# Shaping a minibinder against a protein adenylyltransferase

The target was a protein adenylyltransferase from Bacillota, or possibly one domain of it. Its binding site lay mostly on helices, where hydrophobic side chains mingled with arginines and lysines, and extended onto nearby loops and a strand.

Target sequence: MNDKYVYPDSDVLQNKFDVKNQDKLERLERMLTGRRLIELFKDPLEGQFDLNHLQRIHSYIFQDIYEWAGELRTVNITKGNYFALHNVMVPYFEEHVTVPLHEEKFLEGVSGKSDLAQRMAIYFDHVNAAHPFREGNGRAQREFFRTLALRHGFQLDWSKASQEEMIESSKQALAKMDPTGLEEILYRCMYRV

Starting minibinder, 63 residues: MKKPKTFREVVEYFEKLIKSGSPELYKNADELFKKGLKSAEDDDYFTKEQSKKIRKVFGLEED

Structure prediction before any mutation:
């Protein structure tokens, strides 16, 4: 299958700067997205915690580097992950994230750090399984849940979990339907503000 | 935390601060972005055309 997101005969994502070296692209991307994440830290994007809200977050973070920032992927992602097929991803997100989160009134009735971490881990797993974008899902997802936590008076310090730990806990949730690793990470990262 | 000098070091520094949500991040962000970009330009890390596009995004136009 031809991946329309990359340069011909390459794994490098097409970008607004025509950077075709993977290491250079990664560093440029991190710098550009870092700037936007600083802006969001100061002034989070408010929304209804639906797919559109996640798309607006992704668009804001990646607007300087990809023409497709904020756009839902049109290809499947199959590298050993249980991510939703692109043609059913939108209904999956609606059924498992948007509707249930709205029915729980954005977790308004949940109090205390432990209960919030437990509930958020379930939604974190579902957003990860939906995996709506060609790339940048992690950063958009983390900002989405940081914004949700702020409604409850909590901030998330993601430096309290390693990348390896986050990947392993996410695999556990996806493969075994067991979000307890994610719950432990969220609990550890969360602090009242 | 050691102050970064090169483009690579600036990128790594911001990744750590963004993950932690450190208040220090807000104080020095513009200065560090400028430093990182200057370092990349001095090392010819990007082409001139690429550097011009990057400067425009950051609002750093020549004199």
């Amino acid at each position: 299958m031809n991946d329309k997101y990359v340069y011909p005969d390459s794994d490098v994502l097409q970008n607004k700067f025509d950077v075709k070296n993977q290491d250079k692209l990664e560093r440029l991307e991190r710098m550009l997205t870092g700037r936007r994440l600083i802006e969001l830290f100061k002034d989070p994007l408010e929304g209804q915690f639906d797919l559109n809200h996640l798309q607006r977050i992704h668009s804001y973070i990646f607007q300087d580097i990809y023409e497709w920032a904020g756009e839902l992927r049109t290809v499947n992602i199959t590298k050993g992950n249980y991510f939703a097929l692109h043609n059913v991803m939108v209904p999956y997100f609606e059924e498992h994230v948007t509707v249930p989160l709205h029915e729980e009134k954005f977790l308004e009735g949940v109090s205390g750090k432990s209960d919030l971490a437990q509930r958020m881990a379930i939604y974190f797993d579902h957003v990860n399984a939906a995996h709506p974008f060609r790339e940048g899902n992690g950063r958009a997802q983390r900002e989405f849940f940081r914004t949700l936590a702020l409604r409850h008076g909590f901030q998330l310090d993601w430096s309290k979990a390693s990348q390896e730990e986050m990947i392993e806990s996410s695999k556990q949730a996806l493969a075994k339907m067991d979000p307890t690793g994610l719950e432990e990470i969220l609990y550890r990262c969360m602090y009242r503000v | 935390m050691k102050k970064p000098k090169t483009f690579r070091e600036v990128v790594e520094y911001f990744e750590k601060l963004i993950k932690s949500g450190s208040p220090e991040l807000y104080k020095n962000a513009d200065e560090l972005f400028k430093k990182g970009l200057k370092s990349a330009e001095d090392d010819d890390y990007f082409t001139k055309e690429q550097s011009k596009k990057i400067r425009k995004v950051f609002g750093l136009e020549e004199d």

All structures and binding effects here were computed rather than measured, and may be mistaken. Each candidate carried replacements in the binder and was compared with the parent sequence, the best design up to that point.

## The loops and their neighboring helices

The first candidate combined F14->Y, S20->N and Y45->L, and was predicted to weaken binding greatly. Y14 added contact with the target's M31, N20 hydrogen-bonded to its S159, and L45 still lay against its K24. However, the binder's K19 stopped packing on the target's W158, and Y26 lost a hydrogen bond to the backbone of the target's K42. No single replacement could be blamed.

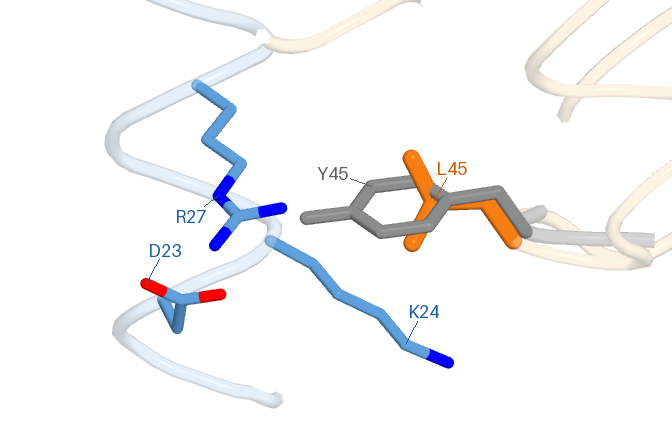
Y45->L beside the target's D23, K24 and R27, with the old side chain gray, the new one orange and target residues blue. Only one of the repeated predictions is pictured each time, with dashes for its possible hydrogen bonds; some don't hold up in repeat predictions, and the text doesn't count them.

With G21->K, L25->Q and Y45->L, predicted affinity again decreased sharply. K21 found no lasting partner, polar Q25 gave up leucine's contact with the target's I38, and L45 held the target's K24 only through a backbone hydrogen bond. Both candidates so far had removed the ring at position 45, which suggested, without proving, that it mattered.

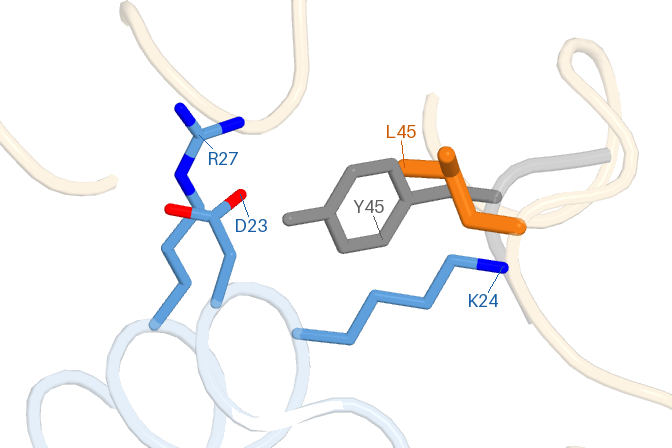
Y45->L near the target's D23, K24 and R27.

S22->N alone left predicted binding about the same. Serine had no steady partner, and asparagine only grazed the target's F41. The binder's Y26 lost its hydrogen bond to the target's K42 here too, so that bond appeared dispensable.

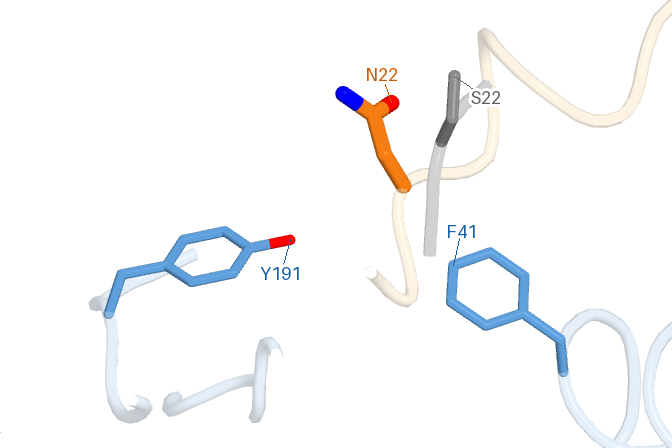
S22->N with the target's F41 and Y191.

Combining I18->T, S20->T and V57->T also made little difference to predicted affinity. T18 kept isoleucine's contacts with the target's G34 and L37 and added I38 and F41, while T20 stayed peripheral. T57 retained the target's F17 but lost D64 and a backbone hydrogen bond to R35. Gains and losses may have cancelled.

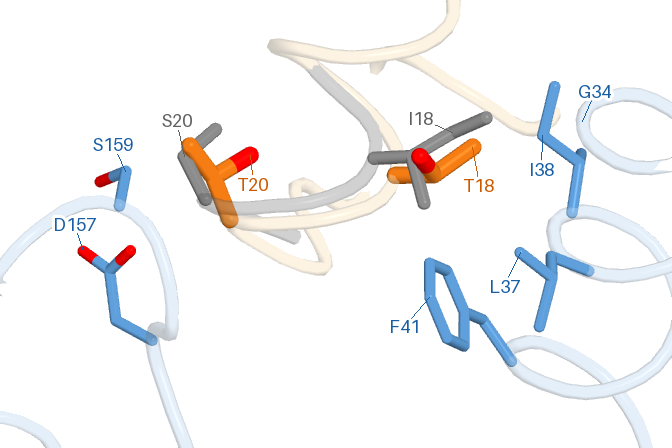
I18->T and S20->T with the target's G34, L37, I38, F41, D157 and S159.

S20->Y, Y45->W and I54->V together were predicted to destabilize the complex severely. No reliable binding arrangement emerged, so the cause remained unclear. The candidate had enlarged the side chains near the target's S159 and K24 and shortened one that had rested on its F17 and L28.

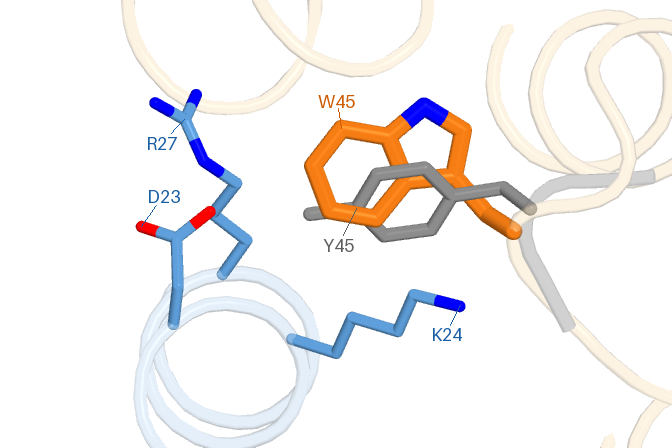
Y45->W beside the target's D23, K24 and R27.

## The faces of the first and third helices

Predicted binding was weaker with R8->K, V57->E and F58->Y. K8 preserved a positive charge beside the target's R27, and E57 put a negative one beside its D64. Y58 still touched the target's R35 but lacked phenylalanine's contacts with M31 and L32. Repulsion and lost hydrophobic packing were both plausible causes.

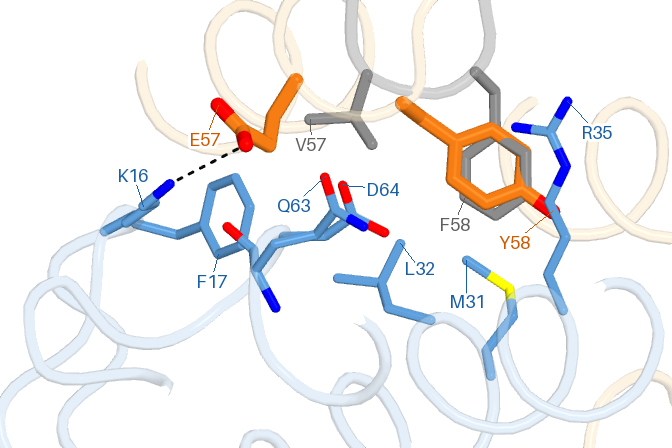
V57->E and F58->Y among the target's K16, F17, M31, L32, R35, Q63 and D64.

The single replacement F7->D was predicted to weaken binding drastically, and the binder could no longer be placed with confidence. Phenylalanine had lain against the target's R27 and M31. Aspartate might in principle have paired with the arginine, but a short, charged group was probably a poor substitute for a broad nonpolar ring.

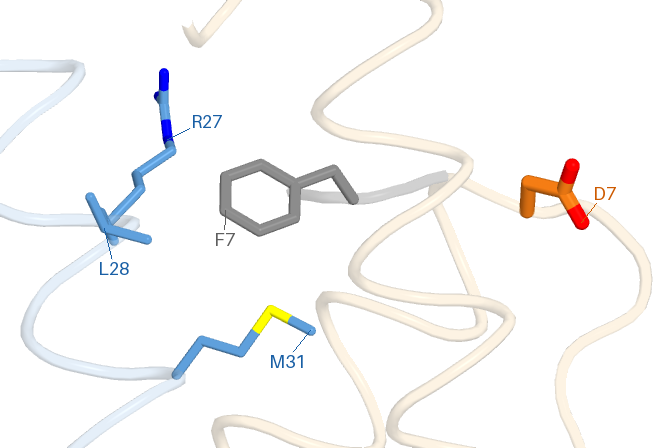
F7->D laid onto the earlier design's pose, with the target's R27, L28 and M31.

Predicted affinity decreased with E15->M, K19->M and I54->M. M15 still touched the target's R30 but could not form glutamate's salt bridge, the most evident chemical cost. M19 stayed against the target's W158 and S159, though without the backbone hydrogen bond to W158, and M54 kept isoleucine's partners.

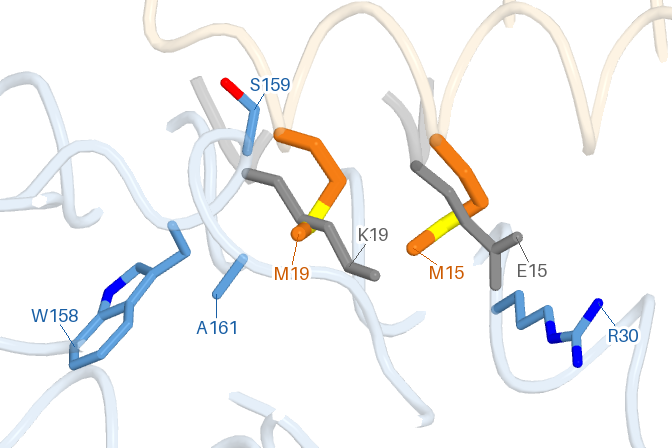
K19->M and E15->M with the target's R30, W158, S159 and A161.

## The end of the first helix and the target's W158

I18->V, S20->T and S22->N were together predicted to strengthen binding. V18 retained the target's G34 and L37 and added F41, and the binder's L17 took over from L25 in touching the target's I38. T20 remained marginal and N22 had no steady partner. A smaller hydrophobic residue may have seated the helix better, although valine was never tested alone. This candidate became the parent sequence.

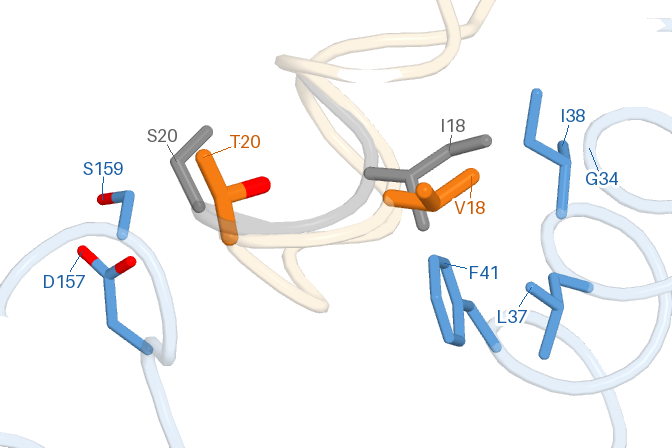
I18->V and S20->T with the target's G34, L37, I38, F41, D157 and S159.

K19->R left predicted affinity essentially unchanged. Arginine kept lysine's contacts and added hydrogen bonds to the backbone of the target's W158 and A161. It also brought positive charge near the target's R142, which may have offset them.

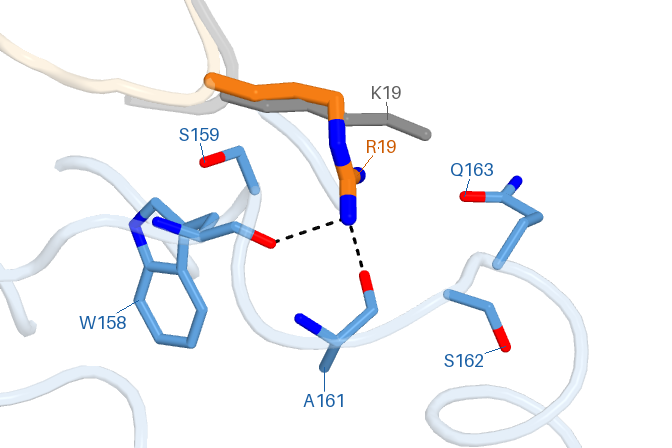
K19->R with the target's W158, S159, A161, S162 and Q163.

The candidate bearing R8->F, G21->Q and F58->E was predicted to bind about as well as the parent sequence. F8 removed the like-charge pairing with the target's R27, while Q21 lay on its F41 and hydrogen-bonded to the L156 backbone. E58 lost the target's M31 and formed a salt bridge with R35, but sat near negatively charged D64. These effects may have balanced out.

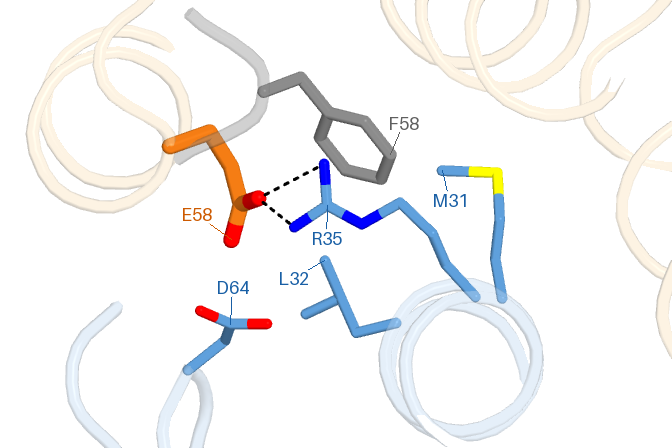
F58->E with the target's M31, L32, R35 and D64.

K19->L alone was predicted to stabilize the complex. Leucine packed on the target's W158 and S159, as lysine had, and kept the backbone hydrogen bond to W158 while losing that to S159. An uncharged side chain probably suited a spot beside a tryptophan and near the target's R142. Methionine had also been uncharged, but its effect was confounded by two other replacements. L19 joined V18, T20 and N22 in the parent sequence.

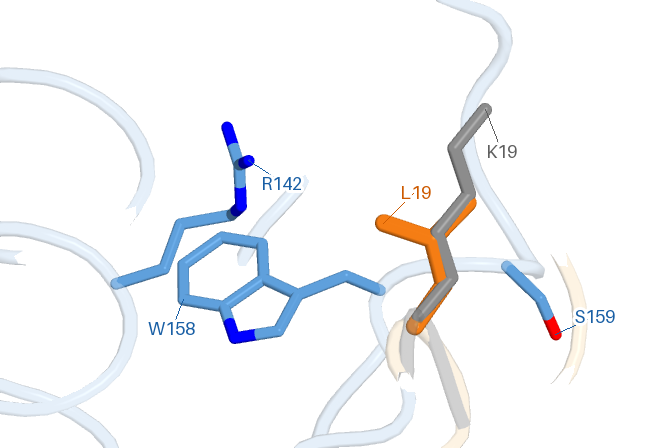
K19->L with the target's R142, W158 and S159.

## The surface from the target's R27 to R35

F7->N, R8->E and K53->M made predicted binding much weaker. N7 hydrogen-bonded to the target's R27 and E8 formed a salt bridge with it, while M53 kept lysine's contact with the target's F17. The polar gains apparently could not compensate for the ring lost from the target's R27 and M31.

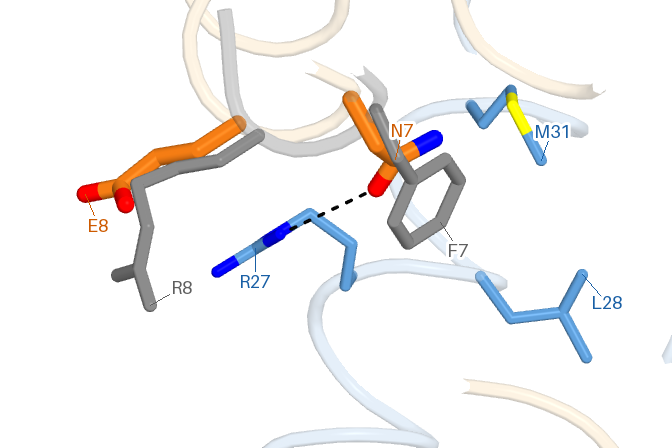
F7->N and R8->E with the target's R27, L28 and M31.

With F7->N alone, predicted affinity also decreased steeply. Asparagine made no lasting contact, and a new salt bridge between the binder's D30 and the target's R35 did not rescue the complex. Replacing the phenylalanine was therefore enough to produce a large predicted loss.

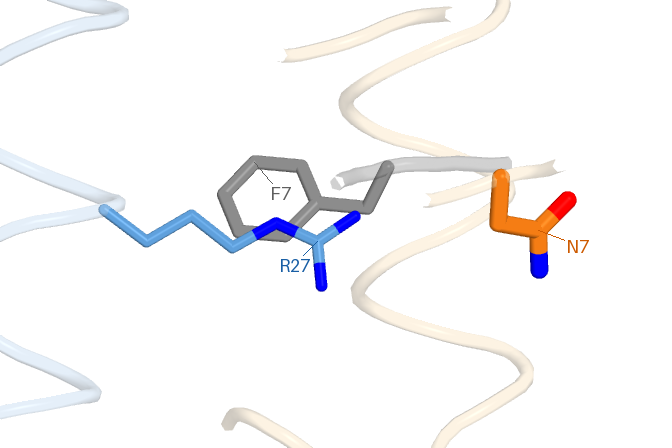
F7->N near the target's R27, with the old binder laid onto the new pose.

F7->N with D30->L and K53->M was likewise predicted to destabilize the complex strongly. N7 merely brushed the target's R27, L30 found no partner, and M53 remained on the target's F17. The binder's V11 and F14 picked up contact with the target's M31, but seemingly could not stand in for F7.

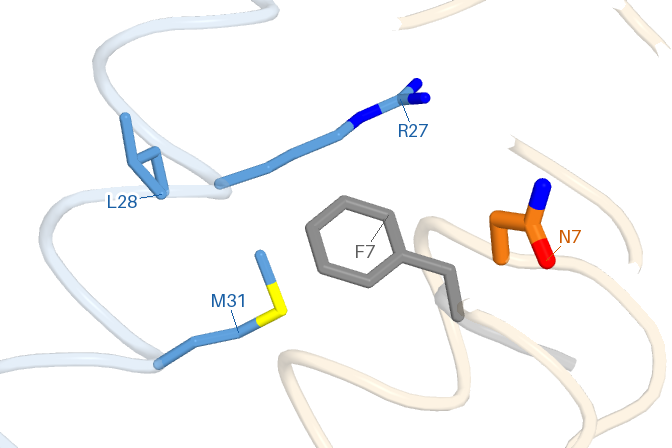
F7->N with the target's R27, L28 and M31.

R8->E by itself had no appreciable effect on predicted binding. It turned a like-charge pairing with the target's R27 into a salt bridge while preserving the packing. Such pairs often contribute little when exposed to water, which may explain the result.

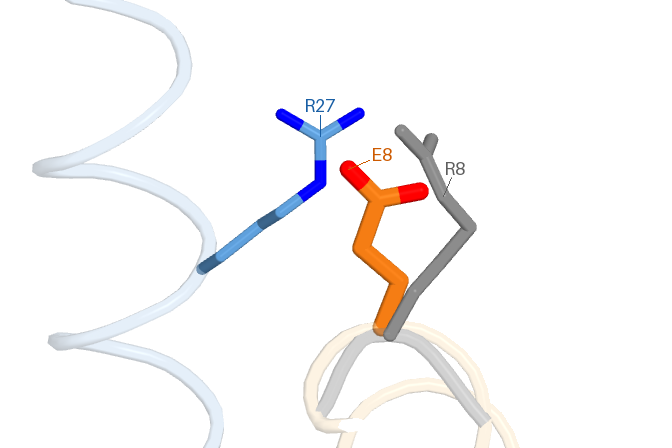
R8->E beside the target's R27.

R8->H, Y26->R and V57->T were predicted to weaken binding substantially. H8 hydrogen-bonded to the target's R27, and T57 lost the backbone hydrogen bond to its R35. R26 still touched the target's I38 and F41, but brought charge to that hydrophobic patch. Because position 8 had tolerated other residues and T57 had appeared in a neutral candidate, R26 was the likeliest cause, though it was not isolated.

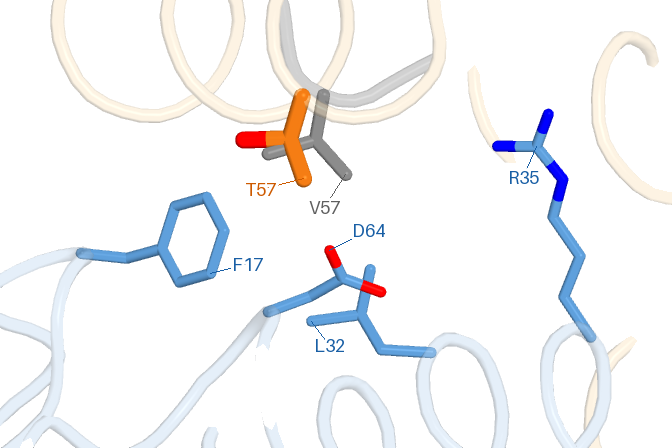
V57->T with the target's F17, L32, R35 and D64.

## What the target wants from a binder

The best design overall carried I18->V, K19->L, S20->T and S22->N. Its interface was modelled with confidence, and its predicted binding was stronger than that of the starting design.

Final sequence: MKKPKTFREVVEYFEKLVLTGNPELYKNADELFKKGLKSAEDDDYFTKEQSKKIRKVFGLEED

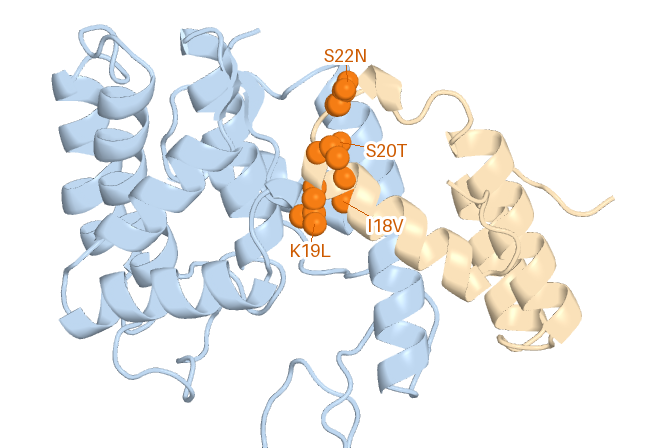
The final complex, with the target pale blue, the binder pale orange and side chains that differ from the start as orange spheres.

The predictions most clearly favored keeping the binder's F7 against the target's R27 and M31, and placing leucine rather than a basic residue at position 19, against the target's W158. On evidence from combined replacements, they also favored a compact valine at 18 over the target's G34, L37 and F41, tyrosine at 26 on its I38 and F41, tyrosine at 45 by its K24, and glutamate at 15 opposite its R30.

The binder's F33, F46, I54, V57 and F58 completed the modelled hydrophobic face across the target's F17, L28, M31 and R35, although glutamate at 58 was tolerated in one combination. Positions 8 and 22 appeared permissive.

The predictions argued against small polar residues at position 7 and, more tentatively, against charge at 26 or an acid at 57 beside the target's D64. Added salt bridges and hydrogen bonds did not by themselves increase predicted affinity, and none made up for losing the ring at position 7.